# Recognition of a HAD family phosphatase by a helical minibinder

The surface this binder covers on a HAD family phosphatase from a Spirochaetales bacterium is built mainly from helices, with neighbouring loops and part of a strand. It mixes exposed hydrophobic side chains with charged ones and accessible backbone groups.

Target sequence: MKKEIRCVAFDFGGVLAYFITRETEEEMASLAQVDYDVFHDVMWSHRWELDLGEHTYRQYWENVLNGCNSPAKLDDVVDQLTHLDVTGFAKMNQKMLNWAKSLQDNSYRTIIISNMSPETYQALTVDSSWLSSFDEVIISGLIKINKPDPGIYEKAIRKAGVEPSQILFLDDVEKNIVGAEKMGINAHHFSDTDALLAELEANYPSLPRHALNDIDLPAPKDI

Starting binder, 87 residues: RRFFFDDDDDEDDEEEFLNFLEAAFLNYMAAKAPGKKVDDYTADDLKAFKEYFKKNRGKFSRRHVLDSRDDDLIDEAFEELAERLLR

Predicted starting complex, target first:
Amino acid sequence: MKKEIRCVAFDFGGVLAYFITRETEEEMASLAQVDYDVFHDVMWSHRWELDLGEHTYRQYWENVLNGCNSPAKLDDVVDQLTHLDVTGFAKMNQKMLNWAKSLQDNSYRTIIISNMSPETYQALTVDSSWLSSFDEVIISGLIKINKPDPGIYEKAIRKAGVEPSQILFLDDVEKNIVGAEKMGINAHHFSDTDALLAELEANYPSLPRHALNDIDLPAPKDI
Amino acid sequence: RRFFFDDDDDEDDEEEFLNFLEAAFLNYMAAKAPGKKVDDYTADDLKAFKEYFKKNRGKFSRRHVLDSRDDDLIDEAFEELAERLLR
């Protein structure tokens, strides 16, 4: 028997929004005057503390530049590096947003669970209409708990207001999927909307899924 | 009666709100005074942000904004923020 899902929980980056591109990271590496591979590795090695809310963006970029042995001066690049990082995650996956709204319209709880810095979250939410499609938003930097720590999933279960077995969680990072499953949450390792649609058809047929279809359907007023 | 939240949820929600305010202040200062270091932020900077925040409350996420009847709580939160950032 398939689980009775009452809540869908979404990661942000790589799920609701497209992940930052290599092209954008290459632009950051150029500002830092370092090789892409070096910049990429150091940038992501410091991400944990940024997302946890333990470091500001300025402290984060100072650590990244130092770890890269970058000749760039922090004051010359910090604002542009921050801008590229924040906007690099700001391209929304409209099919996923439409699906979240459809779920909410059909009385499913919708929540966000994201490893994200407080500064990024605040910047992304200024005058943002897409937030209305989510009943709860759990941001690691605001609560100082990162996925896959059990504490963030405990917060999510409480905010969802349902049993863990009634939650379907979508995340593109395997360790976060494993962390959720350890809490009794159903999880889908997200890659793209086509793979998600197939998962829903096979394992969660009662969830609405028409918003994930690539084919435009005619407006019903002609009927 | 400093807080209007439930006992357990109030402590978590207050800390979460303070973390949101700090982030909003950092973003405000990055826009208003580009290149100014966090260590150089002043009590006047925070006061200006507090006035901006109260006037522009509708531009922030509604999940993290207290309504106008909670002005005493907002004042208390900004006092705590000052202790975090300005020493």
């Amino acid at each position: 028997m398939k689980k009775e899902i009452r809540c869908v929980a979404f990661d942000f980056g790589g799920v609701l929004a497209y992940f930052i591109t290599r092209e954008t990271e290459e632009e950051m590496a150029s500002l830092a005057q370092v090789d892409y591979d070096v910049f990429h590795d150091v940038m992501w090695s410091h991400r944990w503390e940024l997302d946890l809310g333990e470091h500001t963006y300025r402290q984060y970029w100072e650590n990244v530049l130092n770890g890269c042995n970058s000749p760039a001066k922090l004051d010359d690049v910090v604002d542009q590096l921050t801008h590229l990082d924040v906007t690099g995650f700001a391209k929304m996956n409209q099919k996923m947003l439409n699906w979240a709204k459809s779920l909410q319209d059909n009385s499913y709880r919708t929540i966000i669970i994201s490893n994200m810095s407080p500064e990024t979250y605040q910047a992304l939410t200024v005058d943002s209409s897409w937030l209305s499609s989510f009943d709860e938003v759990i941001i690691s930097g605001l609560i100082k708990i990162n996925k896959p720590d059990p504490g963030i999933y405990e917060k999510a279960i409480r905010k969802a207001g349902v049993e863990p077995s009634q939650i379907l969680f979508l995340d593109d990072v395997e360790k976060n999927i494993v962390g959720a499953e350890k809490m009794g949450i159903n999880a889908h390792h997200f890659s793209d909307t086509d793979a998600l649609l197939a998962e829903l058809e096979a394992n969660y047929p009662s969830l609405p899924r028409h918003a994930l279809n690539d084919i435009d359907l005619p407006a019903p007023k002609d009927i | 009666r400093r807080f209007f939240f439930d006992d357990d949820d109030d402590e978590d929600d207050e800390e979460e709100f303070l973390n949101f305010l700090e982030a909003a202040f950092l973003n405000y200062m990055a826009a208003k005074a580009p290149g100014k270091k966090v260590d150089d932020y002043t009590a006047d900077d925070l006061k200006a942000f507090k006035e901006y925040f109260k006037k522009n409350r509708g531009k922030f996420s509604r999940r993290h904004v207290l309504d106008s009847r909670d002005d005493d709580l907002i004042d208390e939160a900004f006092e705590e923020l000052a202790e975090r950032l300005l020493r």

All structures and outcomes here are computed, not measured. The binder's first helix lies across target P118, E119, Y121, Q122, L142 and I143, and its D9 forms a salt bridge with target R158. Each variant is made from the running best and compared with it.

## 1. A30→R

With A30→R, the design is a better predicted binder and becomes the running best. The alanine, in helix 1, has no lasting contact with the target. Arginine reaches target D79 and T82 and forms a salt bridge with E119, so its length and positive charge probably suit this acidic patch.

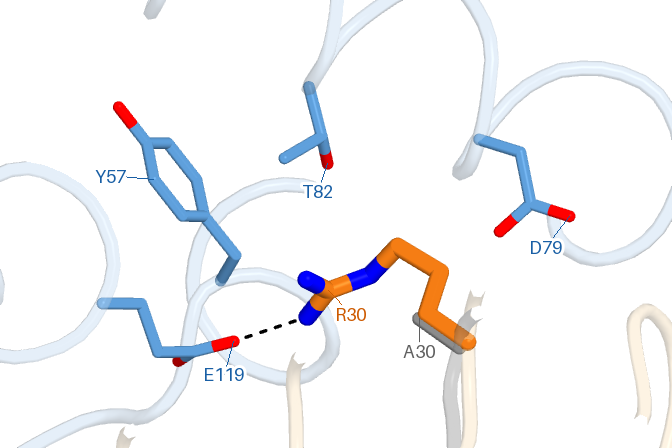
A30→R, with the old side chain in gray, the new one in orange, and target Y57, D79, T82 and E119 in blue. Dashes in these pictures mark polar contacts in a single prediction; a bond that most other predictions lack is treated as absent in the text.

## 2. L26→M, F60→L, H64→D

L26→M, F60→L and H64→D leave predicted binding about level and are not kept. Methionine in helix 1 retains target E119 but loses T56, while position 60 in helix 2 remains marginal. The loop aspartate gives up histidine's hydrogen bond and packing with target Y121, suggesting that these are dispensable.

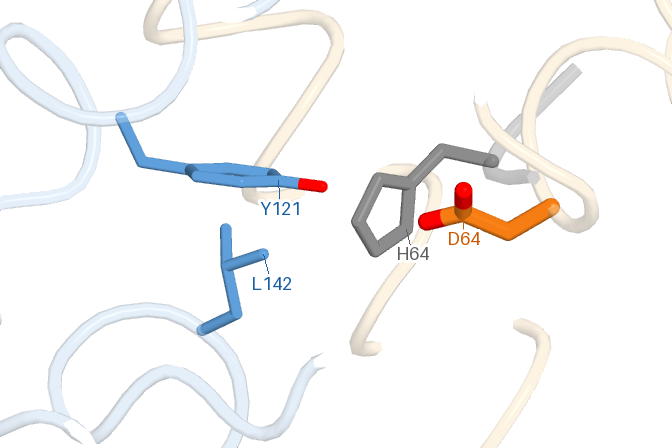
H64→D beside target Y121 and L142.

## 3. D12→E, A23→F, R30→H, R63→A

Combining D12→E, A23→F, R30→H and R63→A gives a far poorer predicted binder, which is discarded. It cannot be placed reliably on the target, so only the old contacts offer clues. Phenylalanine may not fit where binder A23 rests against target P118 and E119, and the arginines that paired with target E119 and E136 are gone.

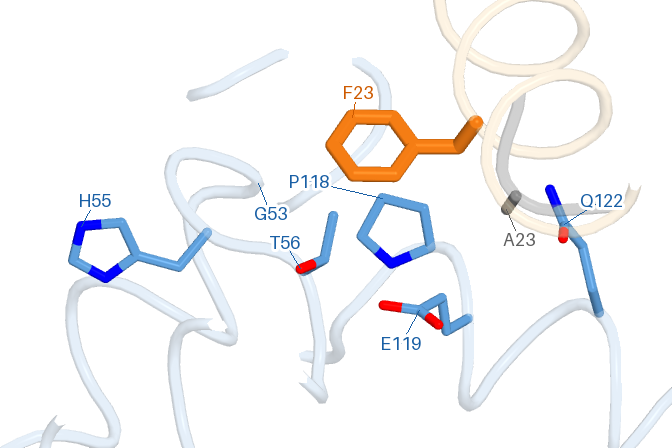
A23→F among target T56, P118, E119 and Q122.

## 4. E16→L, L26→K, G35→H, H64→V

The variant carrying E16→L, L26→K, G35→H and H64→V is a much poorer predicted binder and is dropped. Leucine preserves packing against target L142 and I143, and loop position 35 still only grazes target D79. Lysine loses target T56, valine cannot hydrogen-bond to target Y121, and binder R30 leaves D79. A positive charge one helical turn from R30 may disturb it, although no variant isolates this effect.

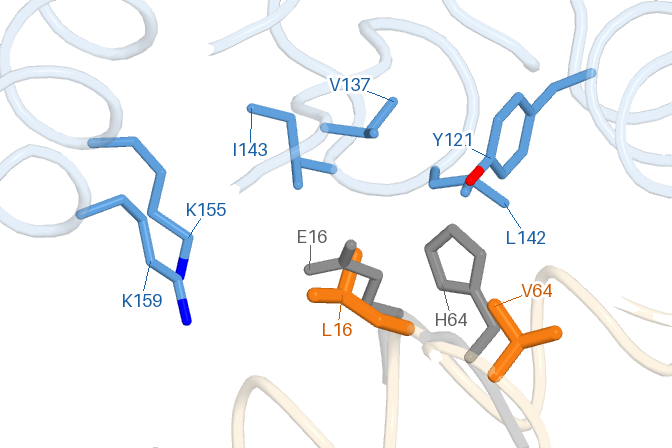
E16→L and H64→V with target Y121, L142, I143 and K155.

## 5. D39→S, R63→Q, H64→F

Little changes in predicted binding with D39→S, R63→Q and H64→F, so the running best stands. Loop position 39 stays off the interface, and phenylalanine trades target Y121 for a glancing touch on L142. Glutamine in helix 2 loses the salt bridge to target E136 but hydrogen-bonds to Y121 and the V137 backbone, which may compensate.

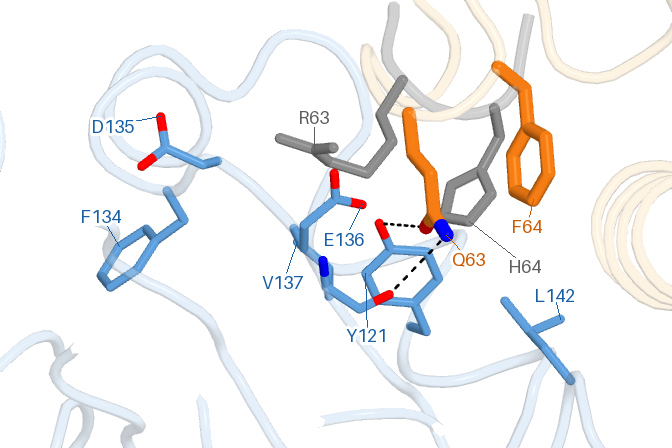
R63→Q and H64→F near target Y121, E136, V137 and L142.

## 6. E16→D, K59→Q, R63→H

A poorer predicted binder results from E16→D, K59→Q and R63→H, and it is set aside. Aspartate pairs with target K155 but no longer covers L142 and I143. In helix 2, position 59 loses a backbone hydrogen bond with target D127, and position 63 its salt bridge with target E136. New hydrogen bonds from binder S61 and H64 apparently do not make up the difference.

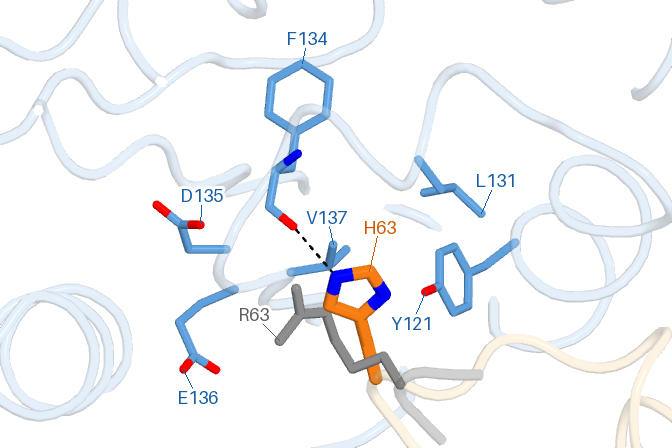
R63→H with target L131, F134, E136 and V137.

## 7. K37→P, V38→P, R63→Q

Together, K37→P, V38→P and R63→Q make a better predicted binder, the new running best. Binder P38 settles against target R58, which valine only brushed. The prolines may stiffen their loop, and removing K37 may ease repulsion from R58. Glutamine keeps only a faint contact, with target L131, and binder H64 loses its hydrogen bond to target Y121. The loop is therefore the likelier source of the gain, though it is not tested alone.

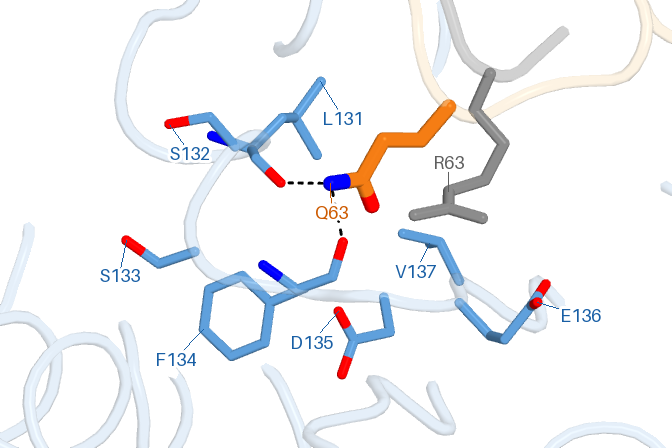
R63→Q alongside target residues L131 to V137.

## 8. E16→I, G58→K, V65→R, A82→K

Adding E16→I, G58→K, V65→R and A82→K yields a better predicted binder, and all are carried forward. Isoleucine forgoes the salt bridge with target K155 but offers a wholly nonpolar partner to L142 and I143. Loop position 65, previously unengaged, now pairs with target E136 and hydrogen-bonds to the D135 backbone. Neither new lysine makes lasting contact, but binder K59 gains target V126, and binder Q63 gains target Q122. The credit cannot be assigned to any one mutation.

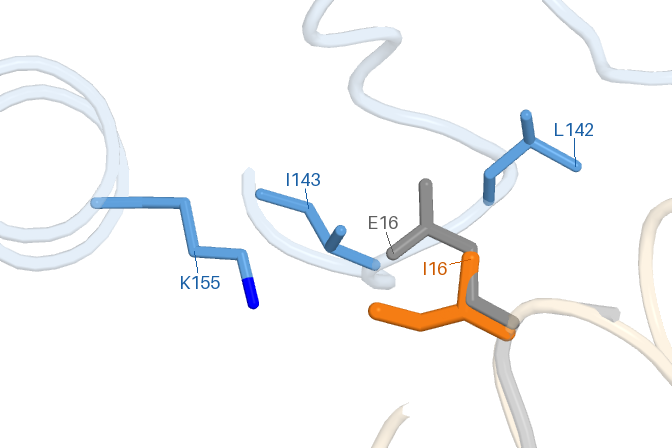
E16→I facing target L142, I143 and K155.

## 9. K59→L

K59→L alone makes neither a better nor a poorer predicted binder and is not adopted. Binder positions 59 and 63 both lose packing against target V126, while binder R62 gains a hydrogen bond to the backbone of target S128. The V126 contact appears replaceable.

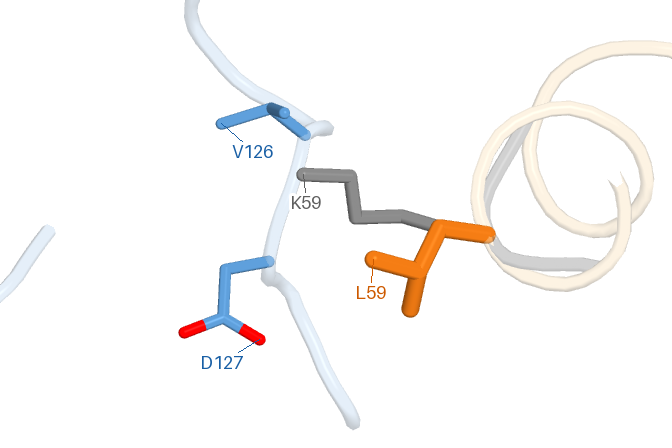
K59→L near target V126 and D127.

## 10. R2→K, K59→L, R62→K

Predicted binding holds about steady with R2→K, K59→L and R62→K, leaving the running best in place. Position 2 is off the interface, and either side chain at 62 merely skims target L131. Leucine here lies against target D127, while binder Q63 loses packing with target Q122 and V126. Helix 2 seems to tolerate several arrangements.

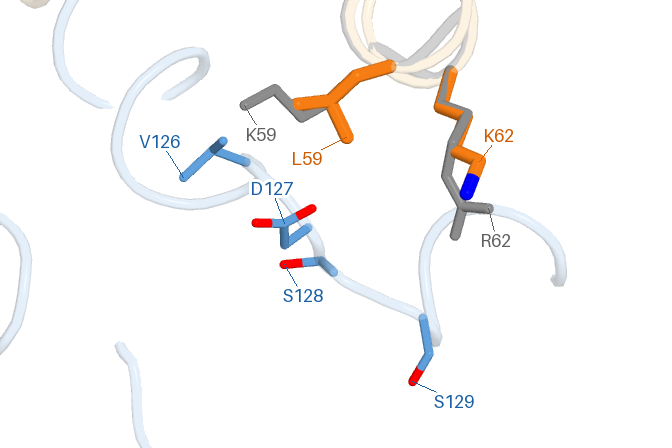
K59→L and R62→K beside target V126 to S129.

## 11. F3→M, D9→G, A23→I, K59→M

F3→M, D9→G, A23→I and K59→M produce a far poorer predicted binder, which is rejected. No dependable bound arrangement emerges. As in variant 3, a bulky residue replaces binder A23, hinting at little room against target P118 and E119. However, glycine also removes the salt bridge to target R158 and may weaken helix 1.

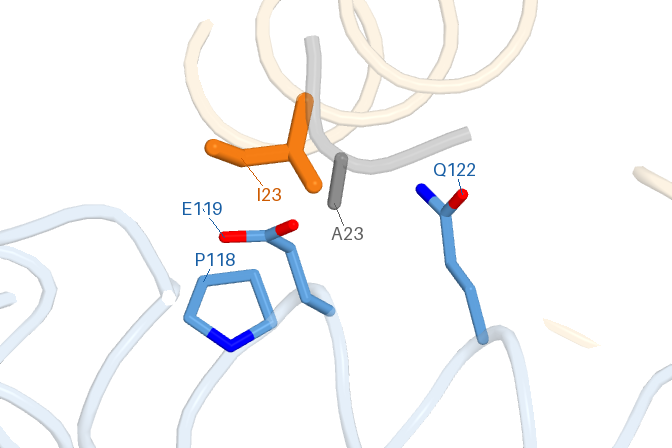
A23→I with target P118, E119 and Q122.

## 12. D6→S, R30→Y, R62→E

With D6→S, R30→Y and R62→E, the design is a much poorer predicted binder and goes no further. Tyrosine hydrogen-bonds to target E119 but loses the salt bridge and the contact with target T82. Binder G35 also loses its backbone hydrogen bond to target D79. Positions 6 and 62 had only faint contacts, making the loss of R30 the likeliest cause, although charge reversal at 62 could contribute.

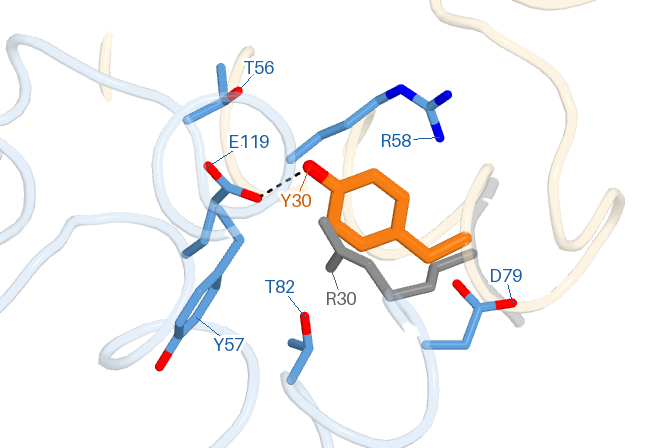
R30→Y amid target R58, D79, T82 and E119.

## 13. D12→E, D13→E, R62→K

The mutations D12→E, D13→E and R62→K give a comparable predicted binder and are not retained. The longer acids in helix 1 form salt bridges with target K155, which the aspartates scarcely reached. Position 62 stays peripheral, and binder Q63 loses some packing. Exposed ion pairs compete with water, which may explain why these bring no net benefit.

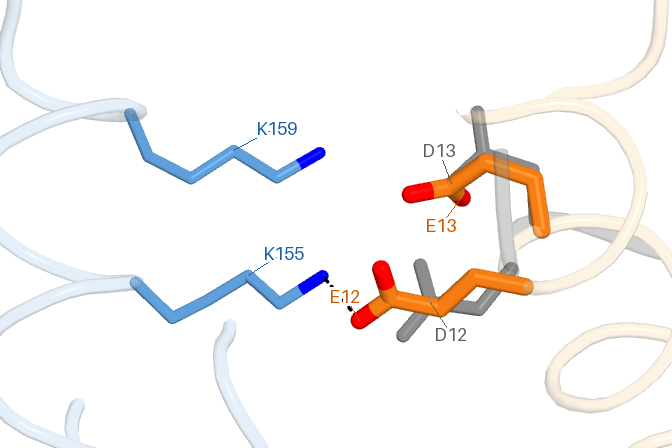
D12→E and D13→E near target K155 and K159.

## 14. A33→S

A33→S leaves predicted binding essentially unchanged, so alanine stays. Neither side chain at this loop position engages the target consistently, and the added hydroxyl presumably faces solvent.

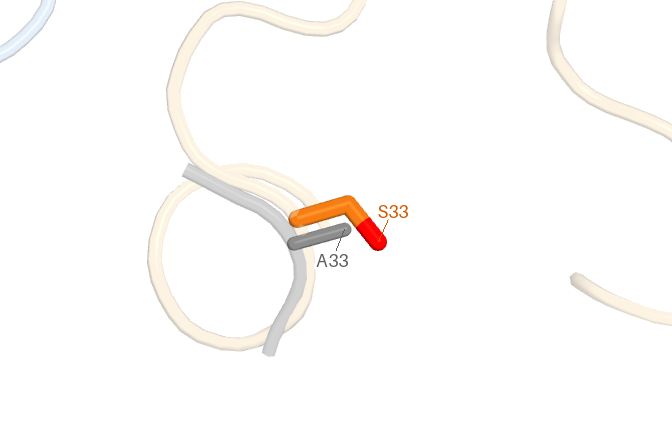
A33→S, with no target residue close enough to draw.

## 15. D13→E

On its own, D13→E is about even with the running best in predicted binding and is not kept. Aspartate grazes target K155, whereas glutamate finds no stable partner. Its salt bridge in variant 13 thus looks fragile.

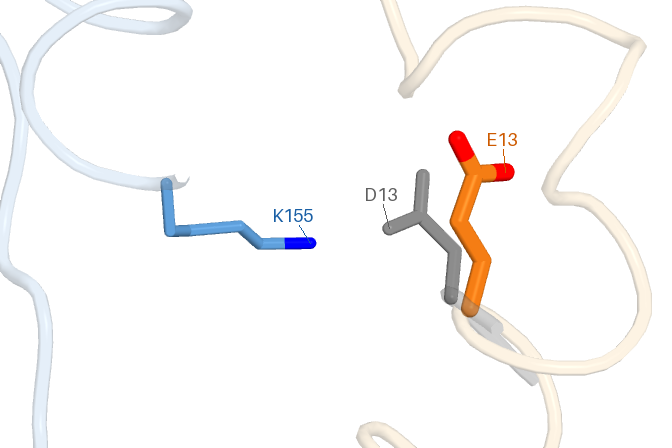
D13→E and target K155.

## 16. D9→W, I16→V, F20→W

Introducing D9→W, I16→V and F20→W into helix 1 gives a poorer predicted binder, so the running best remains. Position 9 loses its salt bridge with target R158, and the smaller valine no longer reaches target I143. Binder W20 adds target L142 to its contacts with Y121 and Q122, but binder Q63 loses packing against Y121. The losses plausibly outweigh the extra aromatic surface.

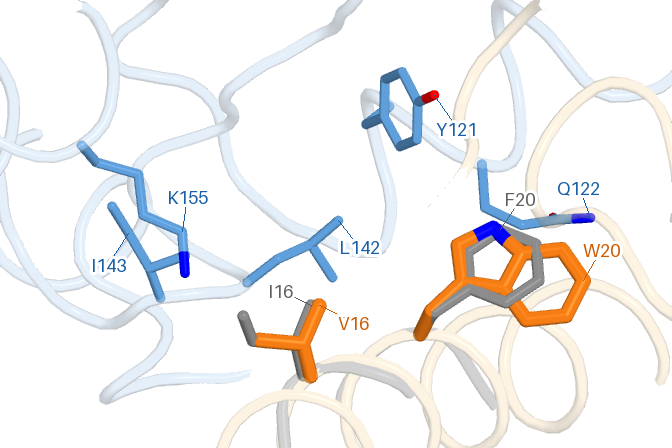
F20→W and I16→V with target Y121, Q122, L142 and I143.

## What this target favors

The overall best is variant 8, a far better predicted binder than the start, with a confidently modelled interface. It carries E16→I, A30→R, K37→P, V38→P, G58→K, R63→Q, V65→R and A82→K.

Final binder: RRFFFDDDDDEDDEEIFLNFLEAAFLNYMRAKAPGKPPDDYTADDLKAFKEYFKKNRKKFSRQHRLDSRDDDLIDEAFEELKERLLR

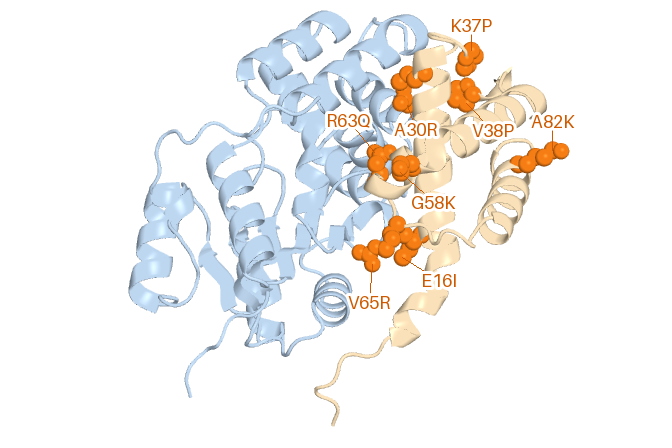
The final complex, with the target pale blue, the binder pale orange, and side chains that differ from the start as orange spheres.

The predictions favor a first helix with a largely nonpolar middle and complementary charges toward its ends. Binder I16 covers target L142 and I143, F20 meets target Y121 and Q122, the small A23 fits against target P118 and E119, and L26 reaches target T56. The amides of binder N19 and N27 hydrogen-bond to the target backbone. An acid at 9 pairs with target R158, and arginine at 30, the only gain traced to a single mutation, pairs with target E119.

Beyond that helix, combined mutations support prolines at 37 and 38 beside target R58, glutamine at 63 hydrogen-bonding to target Y121, Q122 and T125, and arginine at 65 against target E136.

The predictions argue against bulk at binder position 23, replacing R30 or D9, and short side chains at 16, though each warning rests on variants with several mutations. Extra salt bridges to target K155 and conservative changes at the rim bring no predicted advantage.